Side-chain swaps in a minibinder against general stress protein 18

The target was general stress protein 18, a bacterial protein, with this sequence: MKKRVAVLVTHEFEDAEYSEPVEAFRATRNSVTNIENKAGNIVYGKNRKISVSIDKGIDEVNVHEFDALLLPGGESPSRLYIDDRFVLFVRKFANTQKPIFMCPSSPILLIHAGVIKGRRITHMQSIYKDLEDAGAVLYDQEVINDNNMYISSRSTQDLPFFIQETIKVLNR

Its site comprised two helical stretches and neighbouring loops. The starting design was a three-helix minibinder of 66 residues: MSKEEIRKEALELFNAYADSYQKKLRKAEAEAEDEEELEEVKENFSKSEEGQELRAAFKFFLRAPR

Computed backbone of the complex, before any changes:
């Protein structure tokens, strides 16, 4: 069955962490909805290699419309968590126990949503202390899958393993 | 072969390379005697022919005809 993947993304996202998972999801017959402030906005990656057209504004969506959530990294997660609407969406999504696909920096958004404690994840080194202080159970592996609920990637170089795992989760 | 069959085979090939890479890497990591050797194994594998083949299979999967 096709799955409906929500993507929370704004300016300065890590280009490959959006494009590669999204291309893979579409290649395996899943749909993708890009969510940010307003439908029709264009957001640009930090490497200026790609731009993303926003399909729906955050005020136009409900977590029940989606089967999974993708959070590209770069500076996008830290730009999103300053707006309570995105934090609330992530908290609500996590409470549905549906899969959240986290790129190396995007676990910071789950810290702000208050839904990371006790969860098994991997991450980029720069946010290790923040995650440890928030009570995450941390691993140094290419990809970690915590009960098909939190799927996390260690680095951009590890994206193939992350994407392989996310497709397995979507095909459940 | 249809476009859908090509995409399915590209995904299967990518999965096979990824599984093989991780299996071999985990075996090499288990044989490391200390942290320095463990980091060397990880770095060597990422730069290896196996790593290059995996990335090629991955790119082919992403670029398969739609």
């Amino acid at each position: 069955m096709k799955k409906r993947v929500a993507v929370l993304v704004t300016h300065e996202f890590e280009d490959a962490e959006y494009s590669e998972p999204v291309e893979a999801f579409r290649a395996t017959r899943n749909s993708v909805t890009n969510i940010e402030n307003k439908a029709g906005n264009i957001v640009y990656g930090k490497n200026r290699k790609i731009s993303v057209s926003i399909d729906k504004g955050i005020d136009e969506v409900n977590v029940h419309e989606f089967d999974a959530l993708l959070l590209p990294g770069g500076e996008s997660p830290s730009r999103l968590y300053i707006d309570d609407r995105f934090v609330l969406f992530v908290r609500k999504f996590a409470n549905t126990q549906k899969p959240i696909f986290m790129c190396p920096s995007s676990p910071i958004l789950l810290i702000h949503a208050g839904v990371i404690k006790g969860r098994r994840i991997t991450h980029m080194q720069s946010i290790y202390k923040d995650l440890e202080d928030a009570g995450a159970v941390l691993y140094d592996q290419e990809v970690i899958n915590d009960n098909n609920m939190y799927i996390s990637s260690r680095s951009t170089q590890d994206l193939p393993f992350f994407i392989q795992e996310t497709i397995k989760v979507l095909n459940r | 072969m249809s476009k859908e069959e090509i995409r399915k085979e590209a995904l299967e090939l990518f999965n096979a390379y990824a599984d093989s890479y991780q299996k071999k890497l985990r075996k090499a990591e288990a044989e490391a005697e200390d942290e320095e050797e463990l980091e060397e194994v990880k770095e060597n594998f990422s730069k290896s022919e196996e790593g290059q083949e995996l990335r090629a299979a991955f790119k082919f999967f992403l670029r398969a005809p739609r």

All structures were predicted, and every judgement of binding was computed from them rather than measured. On the target's helices, nonpolar A24, A27, P160, F161, I163 and I167 lay among polar E20, E23, Q164 and K168, while a loop supplied acidic D140 and E142. Each variant was made by swapping binder residues in the best design so far, called the parent.

Applied to the starting design, L11->N and Q22->L were predicted to favor binding. In the first helix, the new L22 kept glutamine's packing against target F161 and added target E142, which binder L25 now also met. Position 11 remained marginal. Leucine plausibly suited the aromatic ring better, although neither swap was tested alone. This variant became the parent.

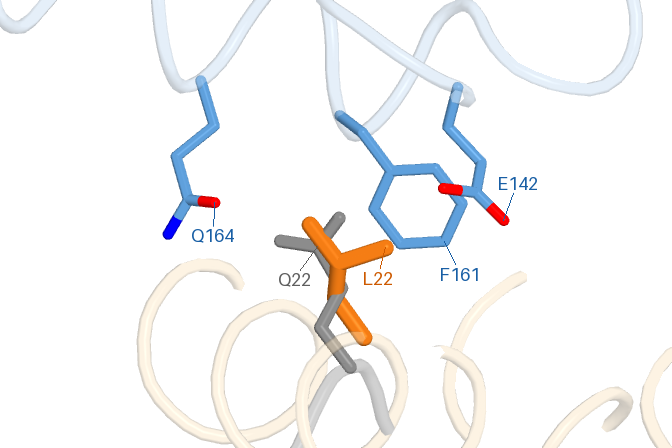
Q22->L beside target E142, F161 and Q164, with the old side chain gray, the new one orange and target residues blue. The close-ups each come from a single predicted structure, whose polar contacts are dashed; the text goes by what most predictions agree on, which may be fewer bonds.

After R7->K and F14->Q, the binder was expected to bind far more loosely. No reliable complex emerged. Binder R7 had only grazed target A27, whereas F14 had rested on target P160 and Q164, making loss of the ring the likelier cause.

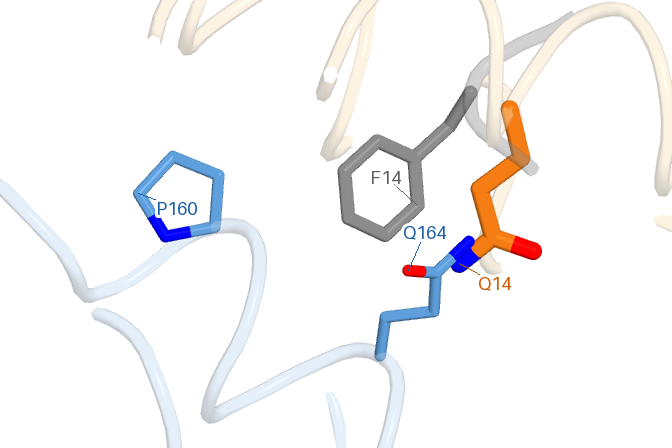
F14->Q beside target P160 and Q164.

The N11->D, R26->L variant was modelled as binding much less strongly than the parent. Binder R26 had formed a salt bridge with target E142 and a hydrogen bond to the backbone of target V143. Leucine could supply neither, which probably mattered more than the faint contact lost at position 11.

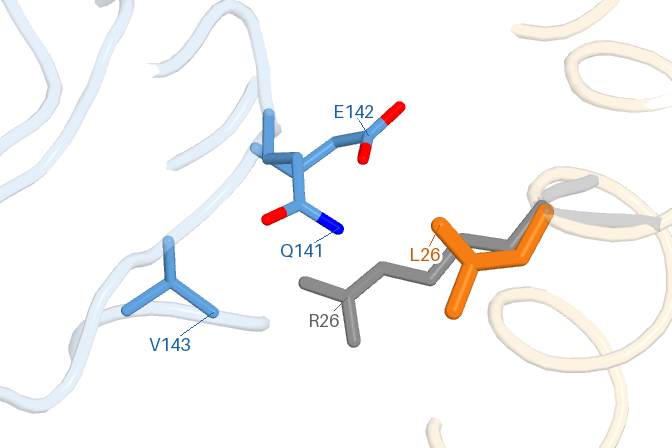
R26->L beside target Q141, E142 and V143.

With D19->E and E29->R, affinity was estimated to be far below the parent's. Binder D19 had hydrogen-bonded to target Q164 and paired with target K168, and the longer glutamate lost both interactions. Binder R29 replaced repulsion from target E142 with a salt bridge, but approached the target's positive R154. Either swap could have been responsible.

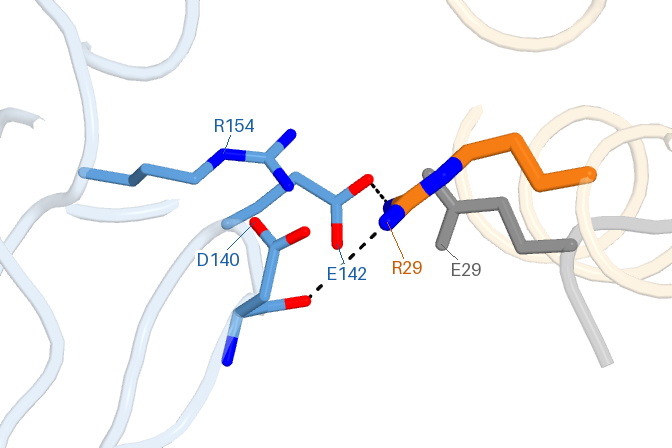
E29->R beside target D140, E142 and R154.

Predicted binding by the N15->F, A18->V, E40->Q, G51->F variant surpassed that of the parent. Binder F15 gave up a side-chain hydrogen bond to target Q164, kept the backbone one, and spread across target Q164, I167 and K168. Binder V18 reached target Q164 as well as F161, the third helix's F51 also met target F161, and Q40 made no lasting contact. Broader nonpolar coverage probably helped, and all four swaps passed into the new parent.

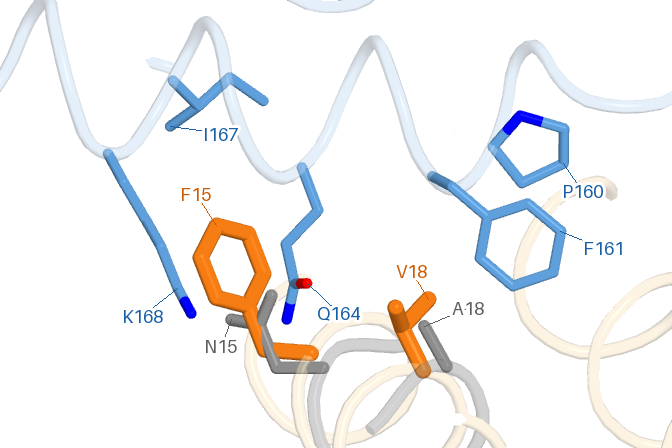
N15->F and A18->V beside target P160, F161, Q164, I167 and K168.

In this parent, F14->S, F15->Q, Y21->V and R55->W were predicted to disfavor binding heavily. The binder could not be placed with confidence, perhaps because it had lost aromatic rings covering target P160, F161, I163 and I167.

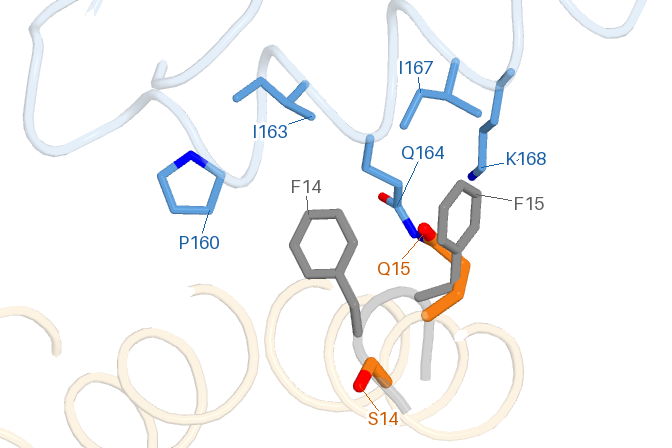
F15->Q and F14->S, overlaid on the parent's pose, beside target P160, I163, Q164, I167 and K168.

After F15->Q and R55->K, looser binding was expected. Glutamine added a hydrogen bond to target Q164 but gave up packing on target I167 and K168. Since neither residue at binder position 55 held a contact, the ring at 15 appeared to be worth more than the extra bond.

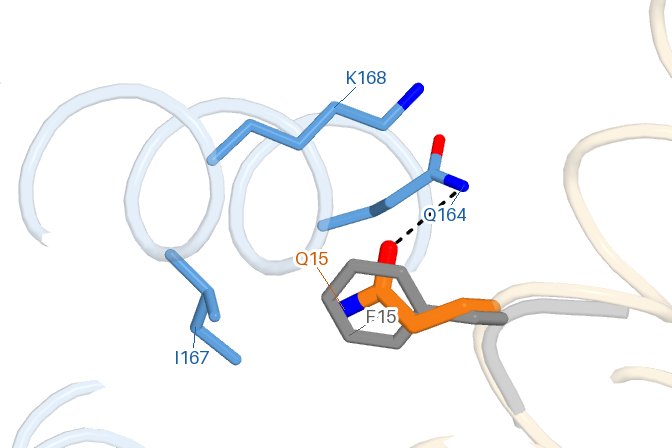
F15->Q beside target Q164, I167 and K168.

The F15->D, D19->Q, L22->M, L62->D variant was computed to bind far less strongly than the parent, with no dependable binding geometry. Binder L62 had lain against target E20, E23 and A24, so aspartate there may have been repelled. The swaps also removed the binder's F15 ring and its charged partner for target K168.

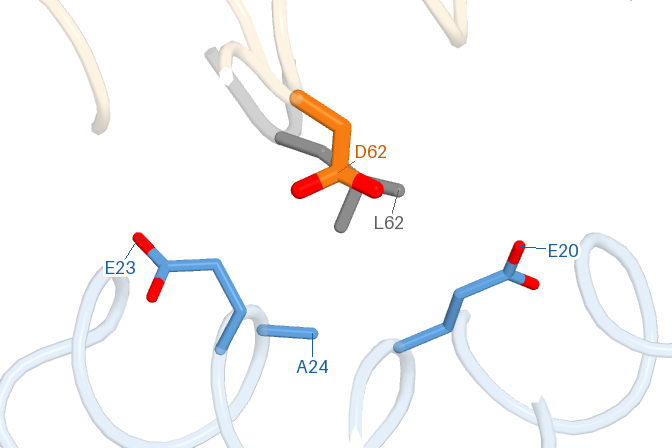
L62->D, overlaid on the parent's pose, beside target E20, E23 and A24.

The estimated affinity of the E33->D, K42->R variant was close to the parent's. In the second helix, arginine kept the salt bridge to target D140 and added a hydrogen bond to its backbone, but remained near the like charge of target R154. Binder loop position 33 made no stable contact. Neither swap was kept.

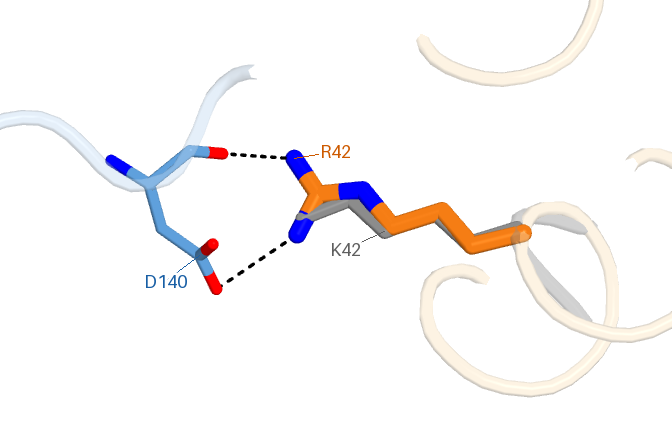
K42->R beside target D140.

Modelled binding by the N11->R, R26->V variant trailed far behind the parent's. Binder R11 only brushed target T28, valine lost the salt bridge to target E142, and binder D19 parted from target K168. This second setback on replacing binder R26 suggested that its reach and charge mattered, although position 11 had changed both times.

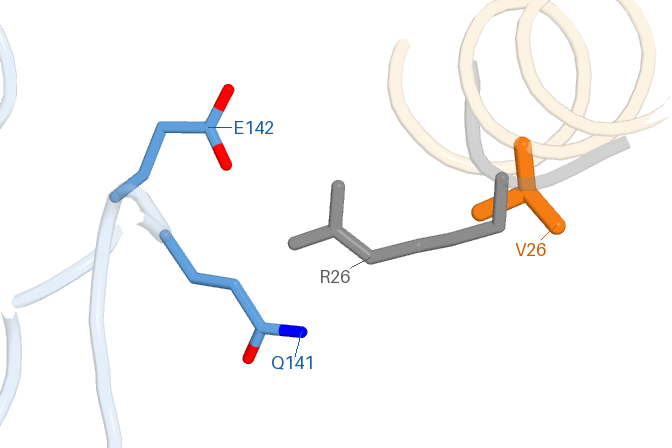
R26->V beside target Q141 and E142.

Together, R7->K and L22->F were predicted to disfavor binding sharply. Binder F22 touched more of the target, adding E142 and V143 to F161, but K7 barely reached target A27 and binder F14 lost target I163. The bulkier ring may have disturbed the fit, though the contacts did not clearly explain so large a decline.

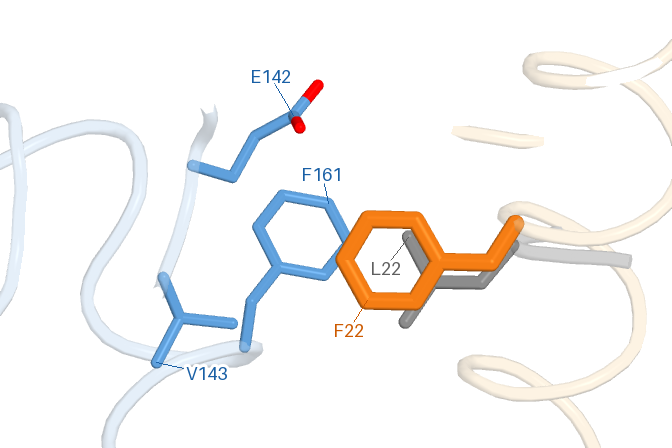
L22->F beside target E142, V143 and F161.

After D19->I, Y21->F, L22->Y and R55->Q, the binder was expected to hold much more loosely, and its placement was uncertain. Isoleucine could not reproduce aspartate's bonds to target Q164 and K168, and a ring at binder position 22 may again have fitted poorly.

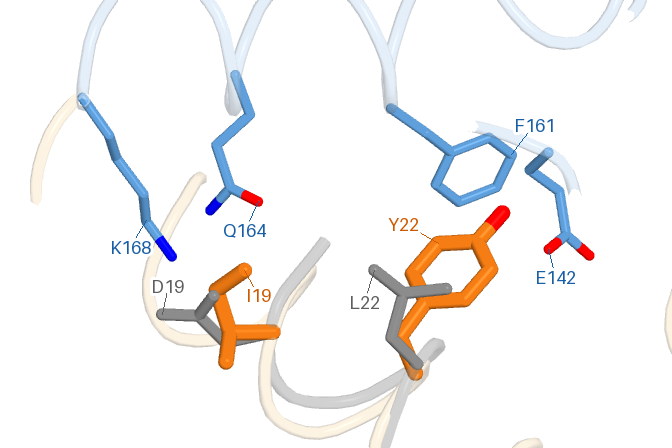
L22->Y and D19->I, overlaid on the parent's pose, beside target E142, F161, Q164 and K168.

The F15->Y, F58->V, L62->H, R66->Y variant was modelled as binding far more weakly than the parent. No trustworthy complex was available to show why. Valine was perhaps too small to replace binder F58 against target E20, P160 and I163, and tyrosine lacked the charge that had paired the binder's terminal R66 with target E23.

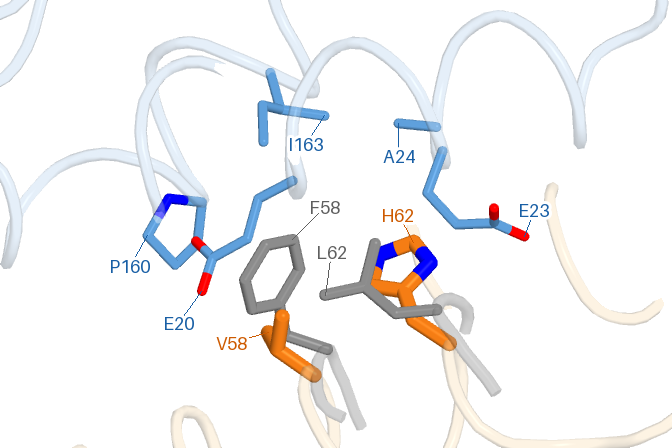
L62->H and F58->V, overlaid on the parent's pose, beside target E20, E23, A24, P160 and I163.

With V18->M and F58->Y, estimated affinity stayed near the parent's. Tyrosine preserved the ring's packing and hydrogen-bonded to target E20, while methionine reached target P160. Packing lost by binder F14 and L54 may have offset these additions, and the parent was retained.

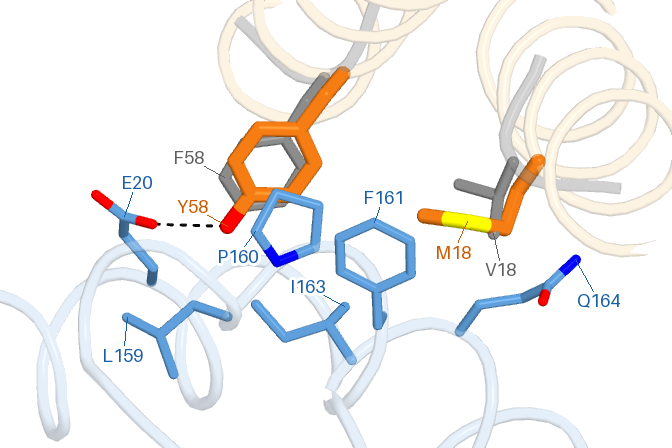
F58->Y and V18->M beside target E20, P160, F161, I163 and Q164.

Predicted binding by the F14->T, Y21->E, L62->K, R66->P variant fell far short of the parent's, and no convincing arrangement was found. Lysine might have complemented target E20 and E23, but any benefit was presumably outweighed by removing two rings, the leucine's packing and the terminal salt bridge.

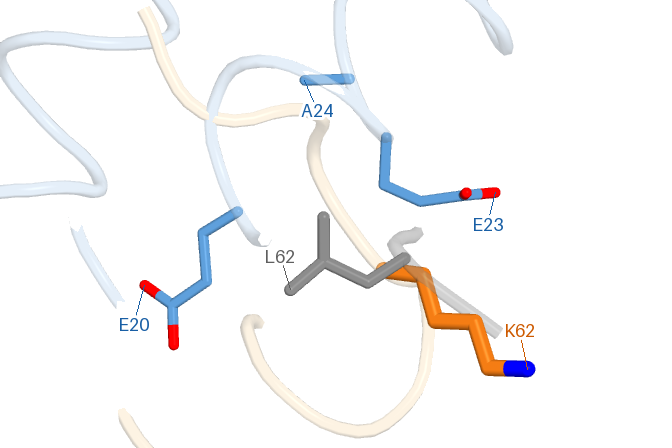
L62->K, overlaid on the parent's pose, beside target E20, E23 and A24.

Applied to the parent, F15->N and L25->R were computed to disfavor binding greatly. Binder R25 gained a salt bridge to target E142 but neared target R154. Asparagine hydrogen-bonded to target Q164 without replacing the ring's packing, and binder D19 and R66 lost their salt bridges. New charge pairs apparently could not compensate.

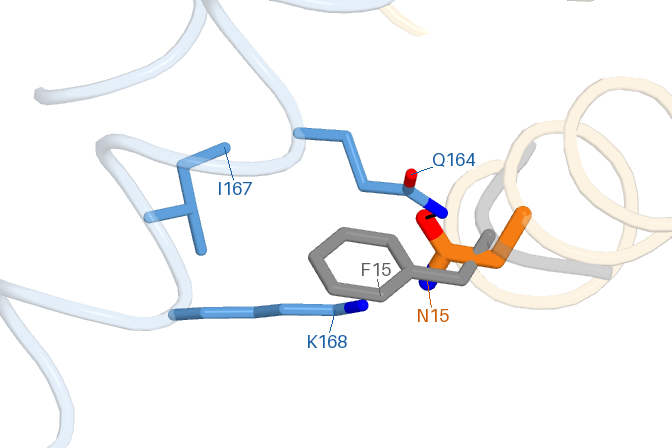
F15->N beside target Q164, I167 and K168.

After R7->M, Y21->R, L25->M and R66->K, much looser binding was expected. The complex could not be modelled reliably, leaving the cause open. Replacing binder Y21 with a charged residue beside target F161 was one candidate, as was losing the arginines that had met target A27 and E23.

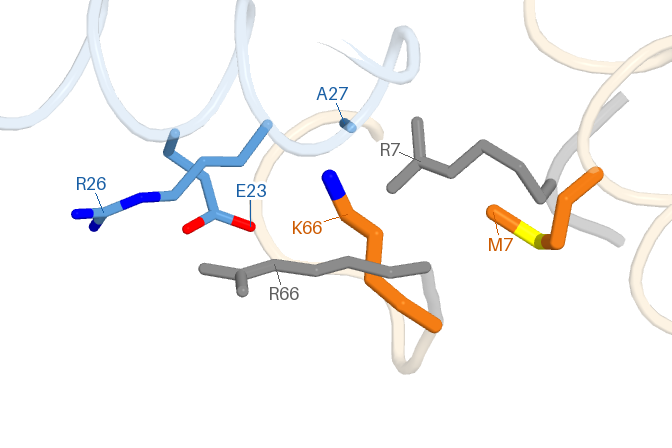
R66->K and R7->M, overlaid on the parent's pose, beside target E23, R26 and A27.

The best design overall carried L11->N, N15->F, A18->V, Q22->L, E40->Q and G51->F. Its interface was modelled with confidence, and it was predicted to bind far better than the starting design. Its sequence was: MSKEEIRKEANELFFAYVDSYLKKLRKAEAEAEDEEELEQVKENFSKSEEFQELRAAFKFFLRAPR

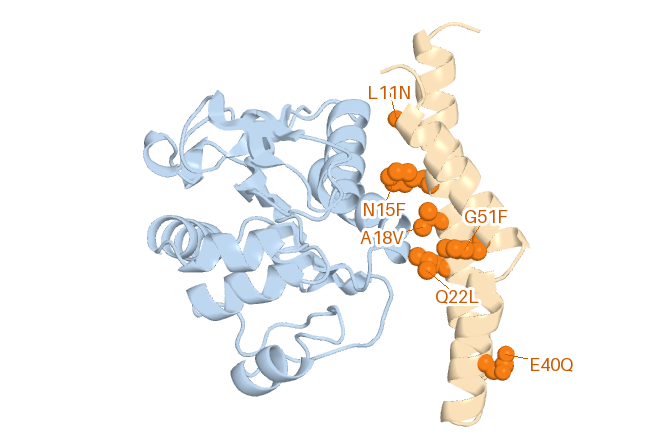
The final complex, with the target pale blue, the binder pale orange and side chains that differ from the start as orange spheres.

The predictions favored a binder that covered the target's helices with nonpolar side chains. In the first helix, this meant aromatic rings at 14, 15 and 21, with valine at 18 and leucine at 22, over the target surface from P160 to K168. In the third helix, F51 and L54 joined the packing around target F161, while F58, F61 and L62 extended it toward target E20 and A24. Methionine at 18 and tyrosine at 58 were tolerated together.

Around this patch, the predictions favored complementary charges: binder aspartate at 19 for target K168, arginine at 26 for target E142, and lysine or arginine at 42 for target D140. Because swaps always came in groups, these preferences remained inferences. The changes to avoid appeared to be trading interface rings for small or polar residues, putting a ring at 22, placing a charge at 62, and giving up the salt bridges at 19 and 26, even when new contacts formed elsewhere.